The target is a DUF2218 domain-containing protein from Roseobacter.

Target sequence: MDMSKLTGTFATPFAAKYMTQLCKHWAHKGAAEWTDTAGSVTLPFGHLSFQATEDRLMATVTLAEGSDATTAKEVMDSHLQRFAFREGFEQMQWADTG

Starting minibinder sequence: PSEDEIIAAYVAELRRASEAASAKGFRTLWKLLKDESASFVRRFFELAKETGAVSSLGASYFNALVSDLADEVGGIDADEFYVPSEN

Backbone model:
């Protein structure tokens, strides 16, 4: 059985900064690791994997069994809305089957 | 008004933006603070911390503001003013 995966992208020159803020936010629970260009976070609804380039933040969400894709997207988008408040961020460009 | 009075007014605006989780409020704070000196911005962060102006609802917004201002004005360690968030 393949785990469900969602991929989101956000075009921004501040990708590494936002990735670090996301990982640091969740690191207080001991569930995050990151480098200058990549990060990972384990949450109850699934695993988050980040890639940051000079112009893009990519997030791959591997959903835990029984978890809902819409909730995972909302968690990601709401956190980035806060960290990327200067850019007026609303949502990532999600690649899903819906 | 004195510099201290201006800083206190900006902290009051921070408290309101934080309690409302207002992206617009935080953009306004960015515009007010981005052209201030590093010492002014530091004193703003210090007063915010001392008075408990940042709610749990606004903590992630505040941390983003701290990071952005630290990059913009220089001479500020963003980790010094980081507010952990449950959300």
């Amino acid at each position: 059985m393949d785990m469900s995966k969602l991929t989101g992208t956000f075009a921004t020159p501040f990708a590494a900064k936002y990735m670090t803020q996301l990982c640091k936010h969740w690191a207080h629970k001991g569930a995050a690791e990151w480098t200058d260009t990549a990060g990972s976070v384990t949450l109850p609804f699934g695993h988050l994997s980040f890639q940051a380039t000079e112009d893009r933040l990519m997030a791959t969400v591997t959903l835990a069994e029984g978890s809902d894709a819409t909730t995972a997207k909302e968690v990601m988008d709401s956190h980035l809305q806060r960290f990327a408040f200067r850019e007026g961020f609303e949502q990532m460009q999600w690649a899903d089957t819906g | 008004p004195s510099e201290d009075e201006i800083i206190a007014a900006y902290v009051a605006e921070l408290r309101r933006a934080s309690e409302a989780a207002s992206a617009k409020g935080f953009r306004t704070l960015w515009k007010l603070l981005k052209d201030e000196s590093a010492s002014f911005v530091r004193r703003f962060f210090e007063l915010a911390k001392e008075t408990g102006a940042v709610s749990s609802l606004g903590a992630s917004y505040f941390n983003a503001l701290v990071s952005d201002l630290a990059d913009e004005v220089g001479g500020i360690d963003a980790d010094e003013f980081y507010v952990p968030s449950e959300n």

All structures and binding changes described here are computational predictions, not experimental observations.

## Design 1: F26L/Y61F

If the binder undergoes F26L/Y61F, its complex with the target is predicted to form far less readily. In the starting binder, F26 and Y61 both rest on target F85, and Y61 also meets target R82. The variant has no reliable pose, which suggests that the ring at 26, the hydroxyl at 61 or both help seat the binder. The starting sequence remains the current lead.

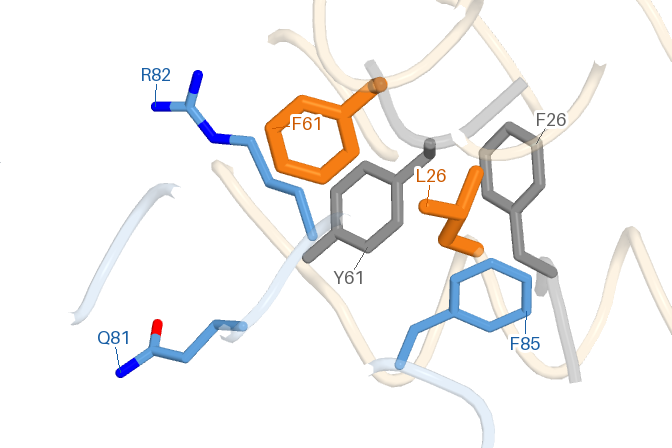
F26L/Y61F near target Q81, R82 and F85, with old side chains gray, new ones orange and target residues blue. Throughout, dashed lines are the polar contacts of just the one model drawn; a bond that most other predictions lack is treated as absent in the text.

## Design 2: R27I/D68N

With R27I/D68N, binding is expected to increase, and this design becomes the current lead. Binder R27 lay against target F85 and hydrogen-bonded to its backbone, whereas I27 only grazes it. Binder N68 trades salt bridges to target K17 and R86 for hydrogen bonds to R86 and the F83 backbone, plus packing on F85. Unlike a carboxylate, an amide can donate to a backbone carbonyl, which may offset the lost charge.

Elsewhere, binder W30 replaces F26 against target F85, and binder N63 gains a hydrogen bond to target H25.

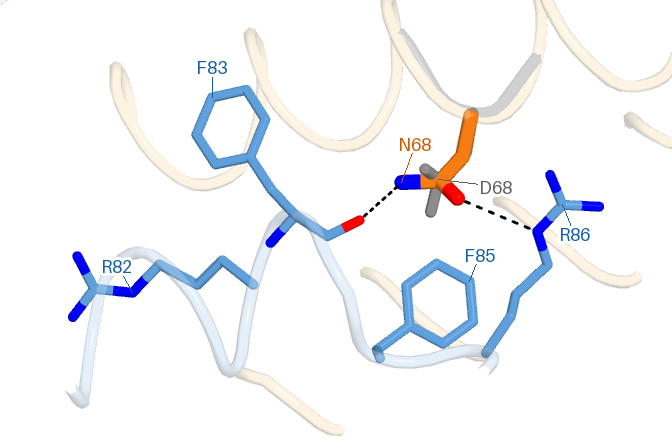
D68N near target R82, F83, F85 and R86, with the old binder overlaid on the new pose.

## Design 3: S67R/N68E

If S67R/N68E is made, the binder is predicted to bind far worse than the current lead. Binder S67 sat against target Q21 and F83, and N68 bonded to the target backbone. Both replacements are longer and charged, so crowding is plausible, but no dependable pose emerges to show it.

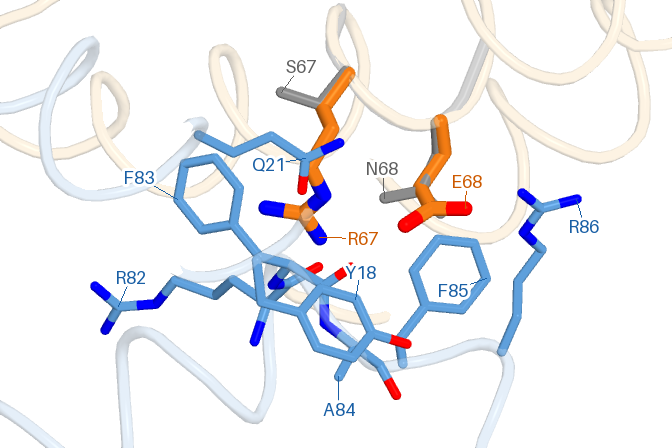
S67R/N68E overlaid on the earlier pose, near target Q21, F83, F85 and R86.

## Design 4: S60I/P84Y

After S60I/P84Y, the modelled complex forms more readily, and both mutations are carried forward. Binder S60 offered a hydrogen bond to target R82, while I60 nestles among H25, H79, R82 and F83. In the binder's loop, P84 touched target H28, while Y84 also reaches K24 and A27. Neighboring binder S85 gains a backbone hydrogen bond with target H25. Both larger side chains probably bury more surface, though their contributions cannot be separated.

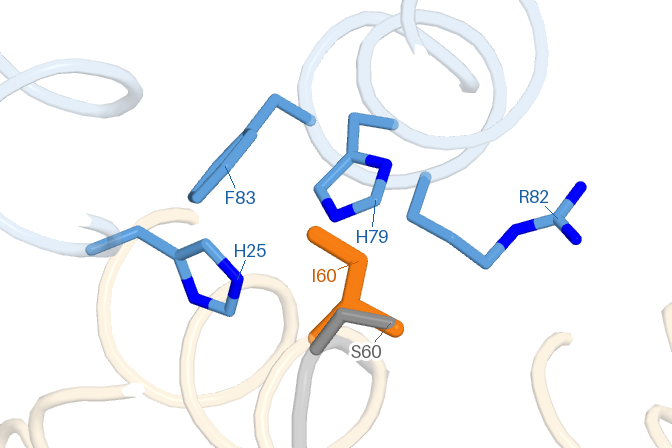
S60I among target H25, H79, R82 and F83.

## Design 5: A23D/N68Q

For A23D/N68Q, binding is expected to fall sharply relative to the current lead. Binder A23 only brushed target R82, so an aspartate might seem placed for a salt bridge, yet the variant cannot be positioned reliably. Glutamine keeps the amide of binder N68 but adds a carbon, possibly misaligning its hydrogen bonds to target F83 and R86.

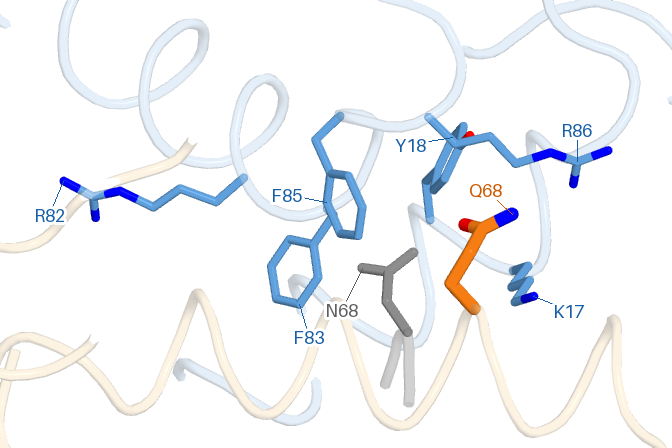
N68Q near target K17, F83, F85 and R86.

## Design 6: N68L/E86K

Making N68L/E86K gives much worse predicted binding, with no trustworthy pose. Leucine is close in size to binder N68, but its side chain cannot hydrogen-bond to target F83 or R86. E86K also reverses a binder charge beside target H28, so either mutation could be responsible.

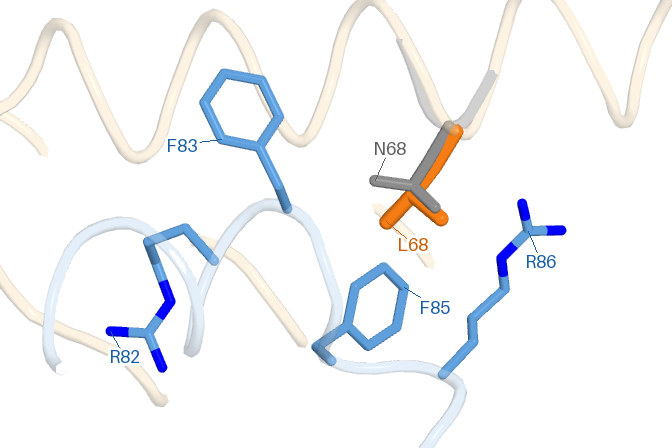
N68L overlaid on the earlier pose, near target R82, F83, F85 and R86.

## Design 7: A59S/A64V/S67L

If the binder takes on A59S/A64V/S67L, the complex is predicted to form far less readily. Binder A59 hardly reached target H25, but A64 lay against target R82 and F83, and binder S67 against Q21 and F83. The variant's placement is uncertain. One reading is that this helix face sits too close to the target to accept branched side chains.

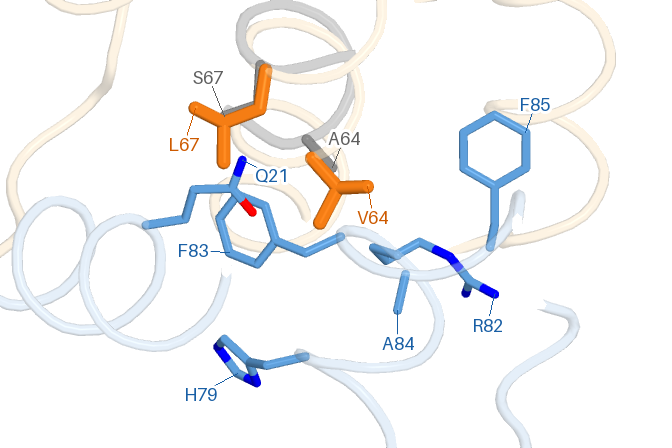
A64V/S67L overlaid on the earlier pose, near target Q21, R82, F83 and F85.

## Design 8: Y82A/Y84T

With Y82A/Y84T, expected binding drops steeply, and no clear pose remains. Binder Y82 leaned on target K24, while Y84 covered K24, A27 and H28. Tyrosine rings offer broad surfaces to a lysine's carbon chain or a histidine's ring, so removing both probably loosens the loop.

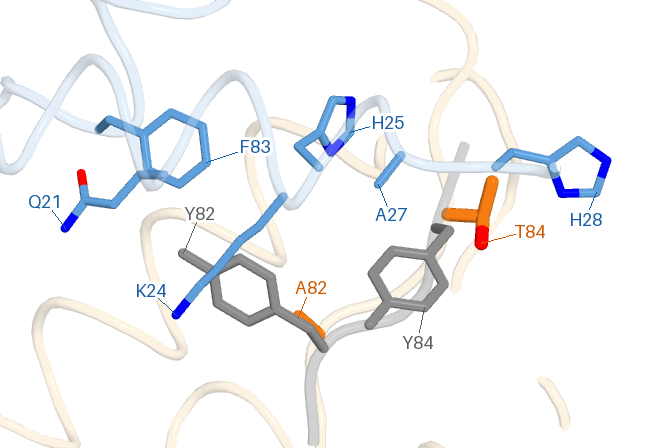
Y82A/Y84T overlaid on the earlier pose, near target K24, H25, A27 and H28.

## Design 9: E72Q/Y84S

If E72Q/Y84S is made, the binder is computed to bind far worse. The salt bridge from binder E72 to target R86 becomes a hydrogen bond. Binder S84 merely skims target H28, losing the tyrosine's packing on K24 and A27, and the backbone bond between binder S85 and target H25 disappears. This supports Y84 as a loop anchor, although the lost charge may also matter.

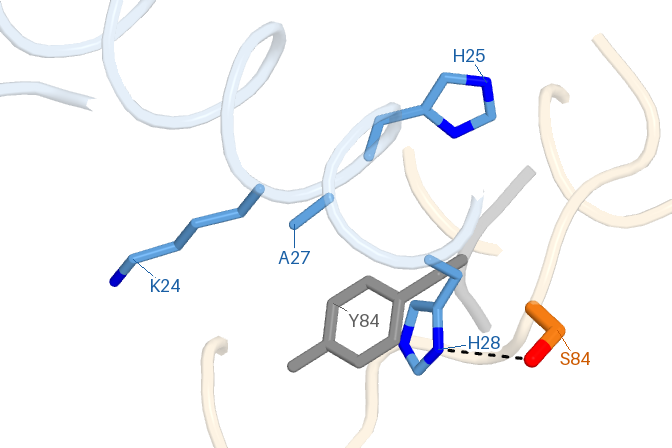
Y84S beside target K24, H25, A27 and H28.

## Design 10: N68V/Y82K

After N68V/Y82K, the modelled complex forms much less readily and has no settled arrangement. Valine removes the hydrogen bonds from binder N68 to target F83 and R86. Lysine at binder position 82 puts a positive charge where a ring met target K24, which may add repulsion.

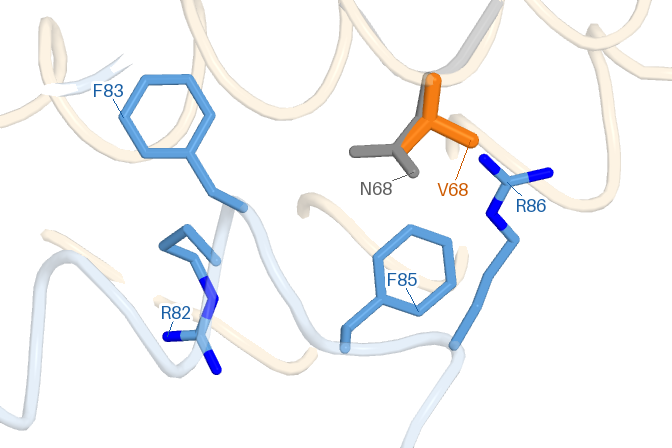
N68V overlaid on the earlier pose, near target R82, F83, F85 and R86.

## Design 11: S85N/E86R

For S85N/E86R, binding is expected to decrease greatly. Binder S85 bonded to target H25 backbone to backbone, and binder E86 rested on target H28. Asparagine may alter the loop's shape, and arginine reverses a charge, but without a credible pose the cause stays open.

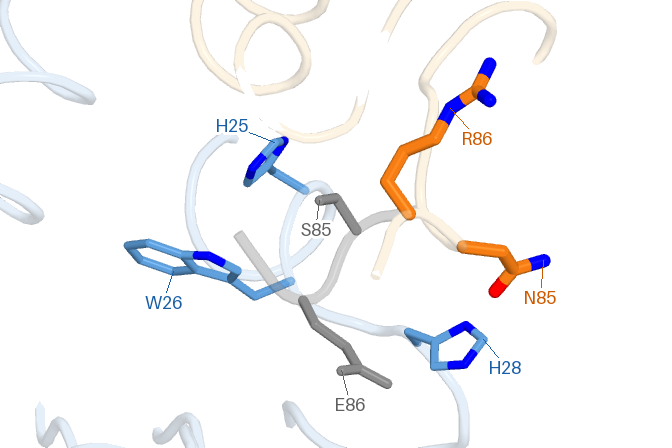
S85N/E86R overlaid on the earlier pose, near target H25, W26 and H28.

## Design 12: A59I/S67F

Making A59I/S67F leaves the binder far worse at binding in the prediction, with no convincing pose. Isoleucine adds bulk where binder A59 scarcely met target H25. Phenylalanine follows arginine and leucine as a large residue at binder position 67 in a losing design, again hinting at limited room beside target Q21 and F83.

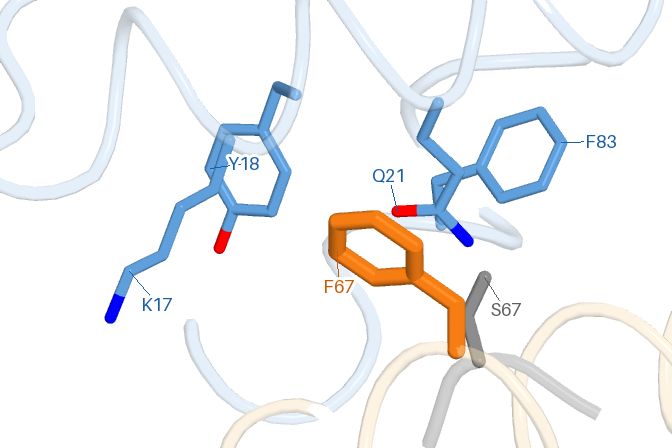
S67F near target K17, Y18, Q21 and F83.

## Design 13: S67D/N68D/Y82L

If the binder undergoes S67D/N68D/Y82L, the complex is predicted to form more readily, so this design replaces design 4 as the current lead. Binder D67 hydrogen-bonds to target Q21, and the restored D68 exchanges the amide's contacts for salt bridges to target K17 and R86. Short acidic side chains plausibly suit this basic patch. Binder L82 keeps little of the tyrosine's contact with target K24, so that ring is dispensable here.

The pose also shifts: binder I27, Y61 and A64 settle onto target F85 as W30 leaves it. Since both D68N and its reversal appear in improved designs, the better choice may depend on the surrounding residues.

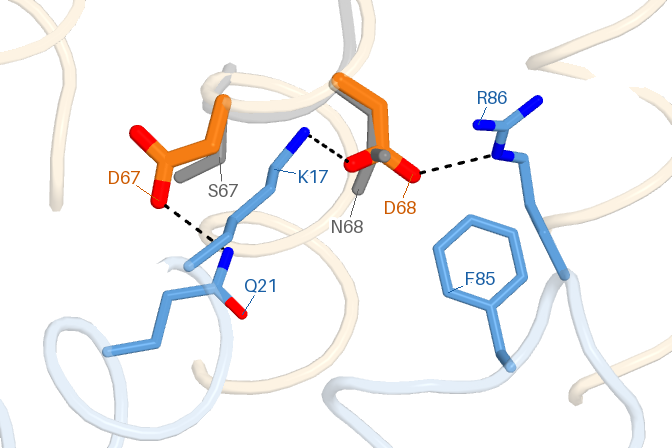
S67D/N68D near target K17, Q21, F85 and R86, with the old binder overlaid on the new pose.

## Design 14: L57D/V83I

With L57D/V83I, binding is expected to increase, and both mutations join the current lead. Neither position touches the target consistently, before or after. The only contact gained is binder Y84 against target K24, also seen in design 4, so the contacts do not clearly explain the improvement.

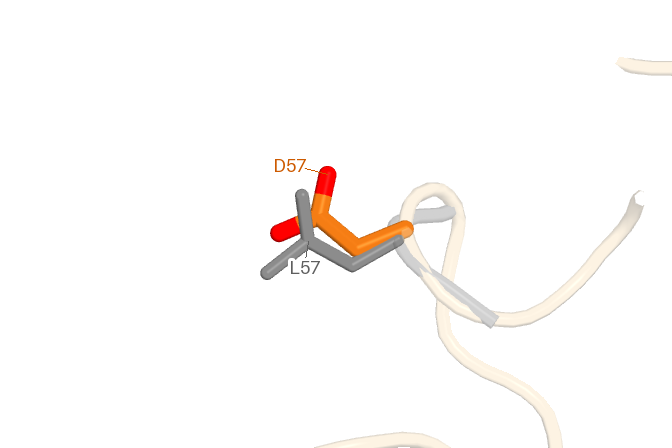
L57D, with no target residue close enough to be drawn.

## Design 15: I27V/A64P

If I27V/A64P is made, predicted binding is far worse and the pose is unresolved. Valine shortens binder I27, which touched target F85. Binder A64 fitted against target F83 and F85, and proline, lacking a backbone NH, may distort the helix at that spot.

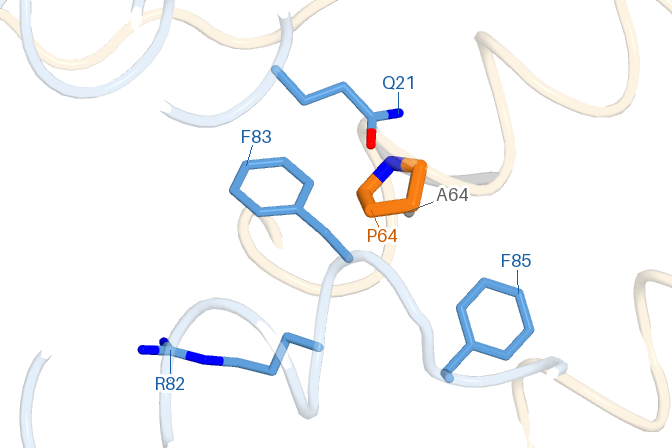
A64P overlaid on the earlier pose, near target Q21, R82, F83 and F85.

## Design 16: D67S/D68Q/Y84T

After D67S/D68Q/Y84T, the complex is expected to form far less readily, and no reliable pose is found. The binder gives up the carboxylates that engaged target Q21, K17 and R86, along with the ring that covered K24, H25 and H28. Both its helix and its loop probably lose grip.

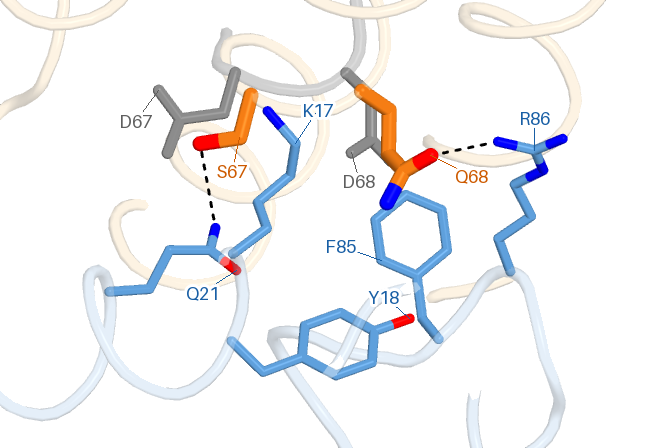
D67S/D68Q near target K17, Q21, F85 and R86.

## What the predictions favor

Design 14 is the best overall, with far better predicted binding than the starting binder. It carries R27I/L57D/S60I/S67D/Y82L/V83I/P84Y.

Final sequence: PSEDEIIAAYVAELRRASEAASAKGFITLWKLLKDESASFVRRFFELAKETGAVSSDGAIYFNALVDDLADEVGGIDADEFLIYSEN

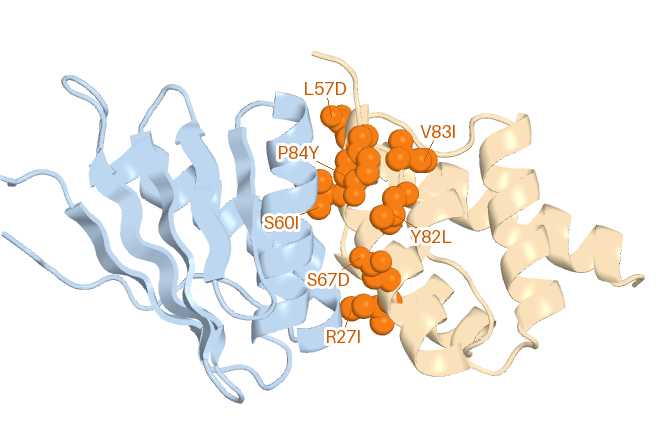
The final complex, with the target pale blue, the binder pale orange and side chains that differ from the start as orange spheres.

The predictions favor a nonpolar cradle for target F85, built from binder F26, I27, Y61 and a small A64. Beside it, binder I60 fills the space among target H25, H79, R82 and F83, and binder W30 lies against R86. In the loop, they favor a broad aromatic side chain, Y84, across target K24, H25 and H28.

Short polar residues suit the rest of the site: binder D67 pairs with target Q21, D68 with K17 and R86, D71 with K17, and D79 with K24. Serine at 67 and asparagine at 68 also work in a somewhat different pose.

Because every design combines mutations, the cautions are inferences. On the binder, the predictions argue against bulky residues at 67, longer or nonpolar residues at 68, valine or proline at 64, serine or threonine at 84, and the pairs F26L/Y61F and S85N/E86R.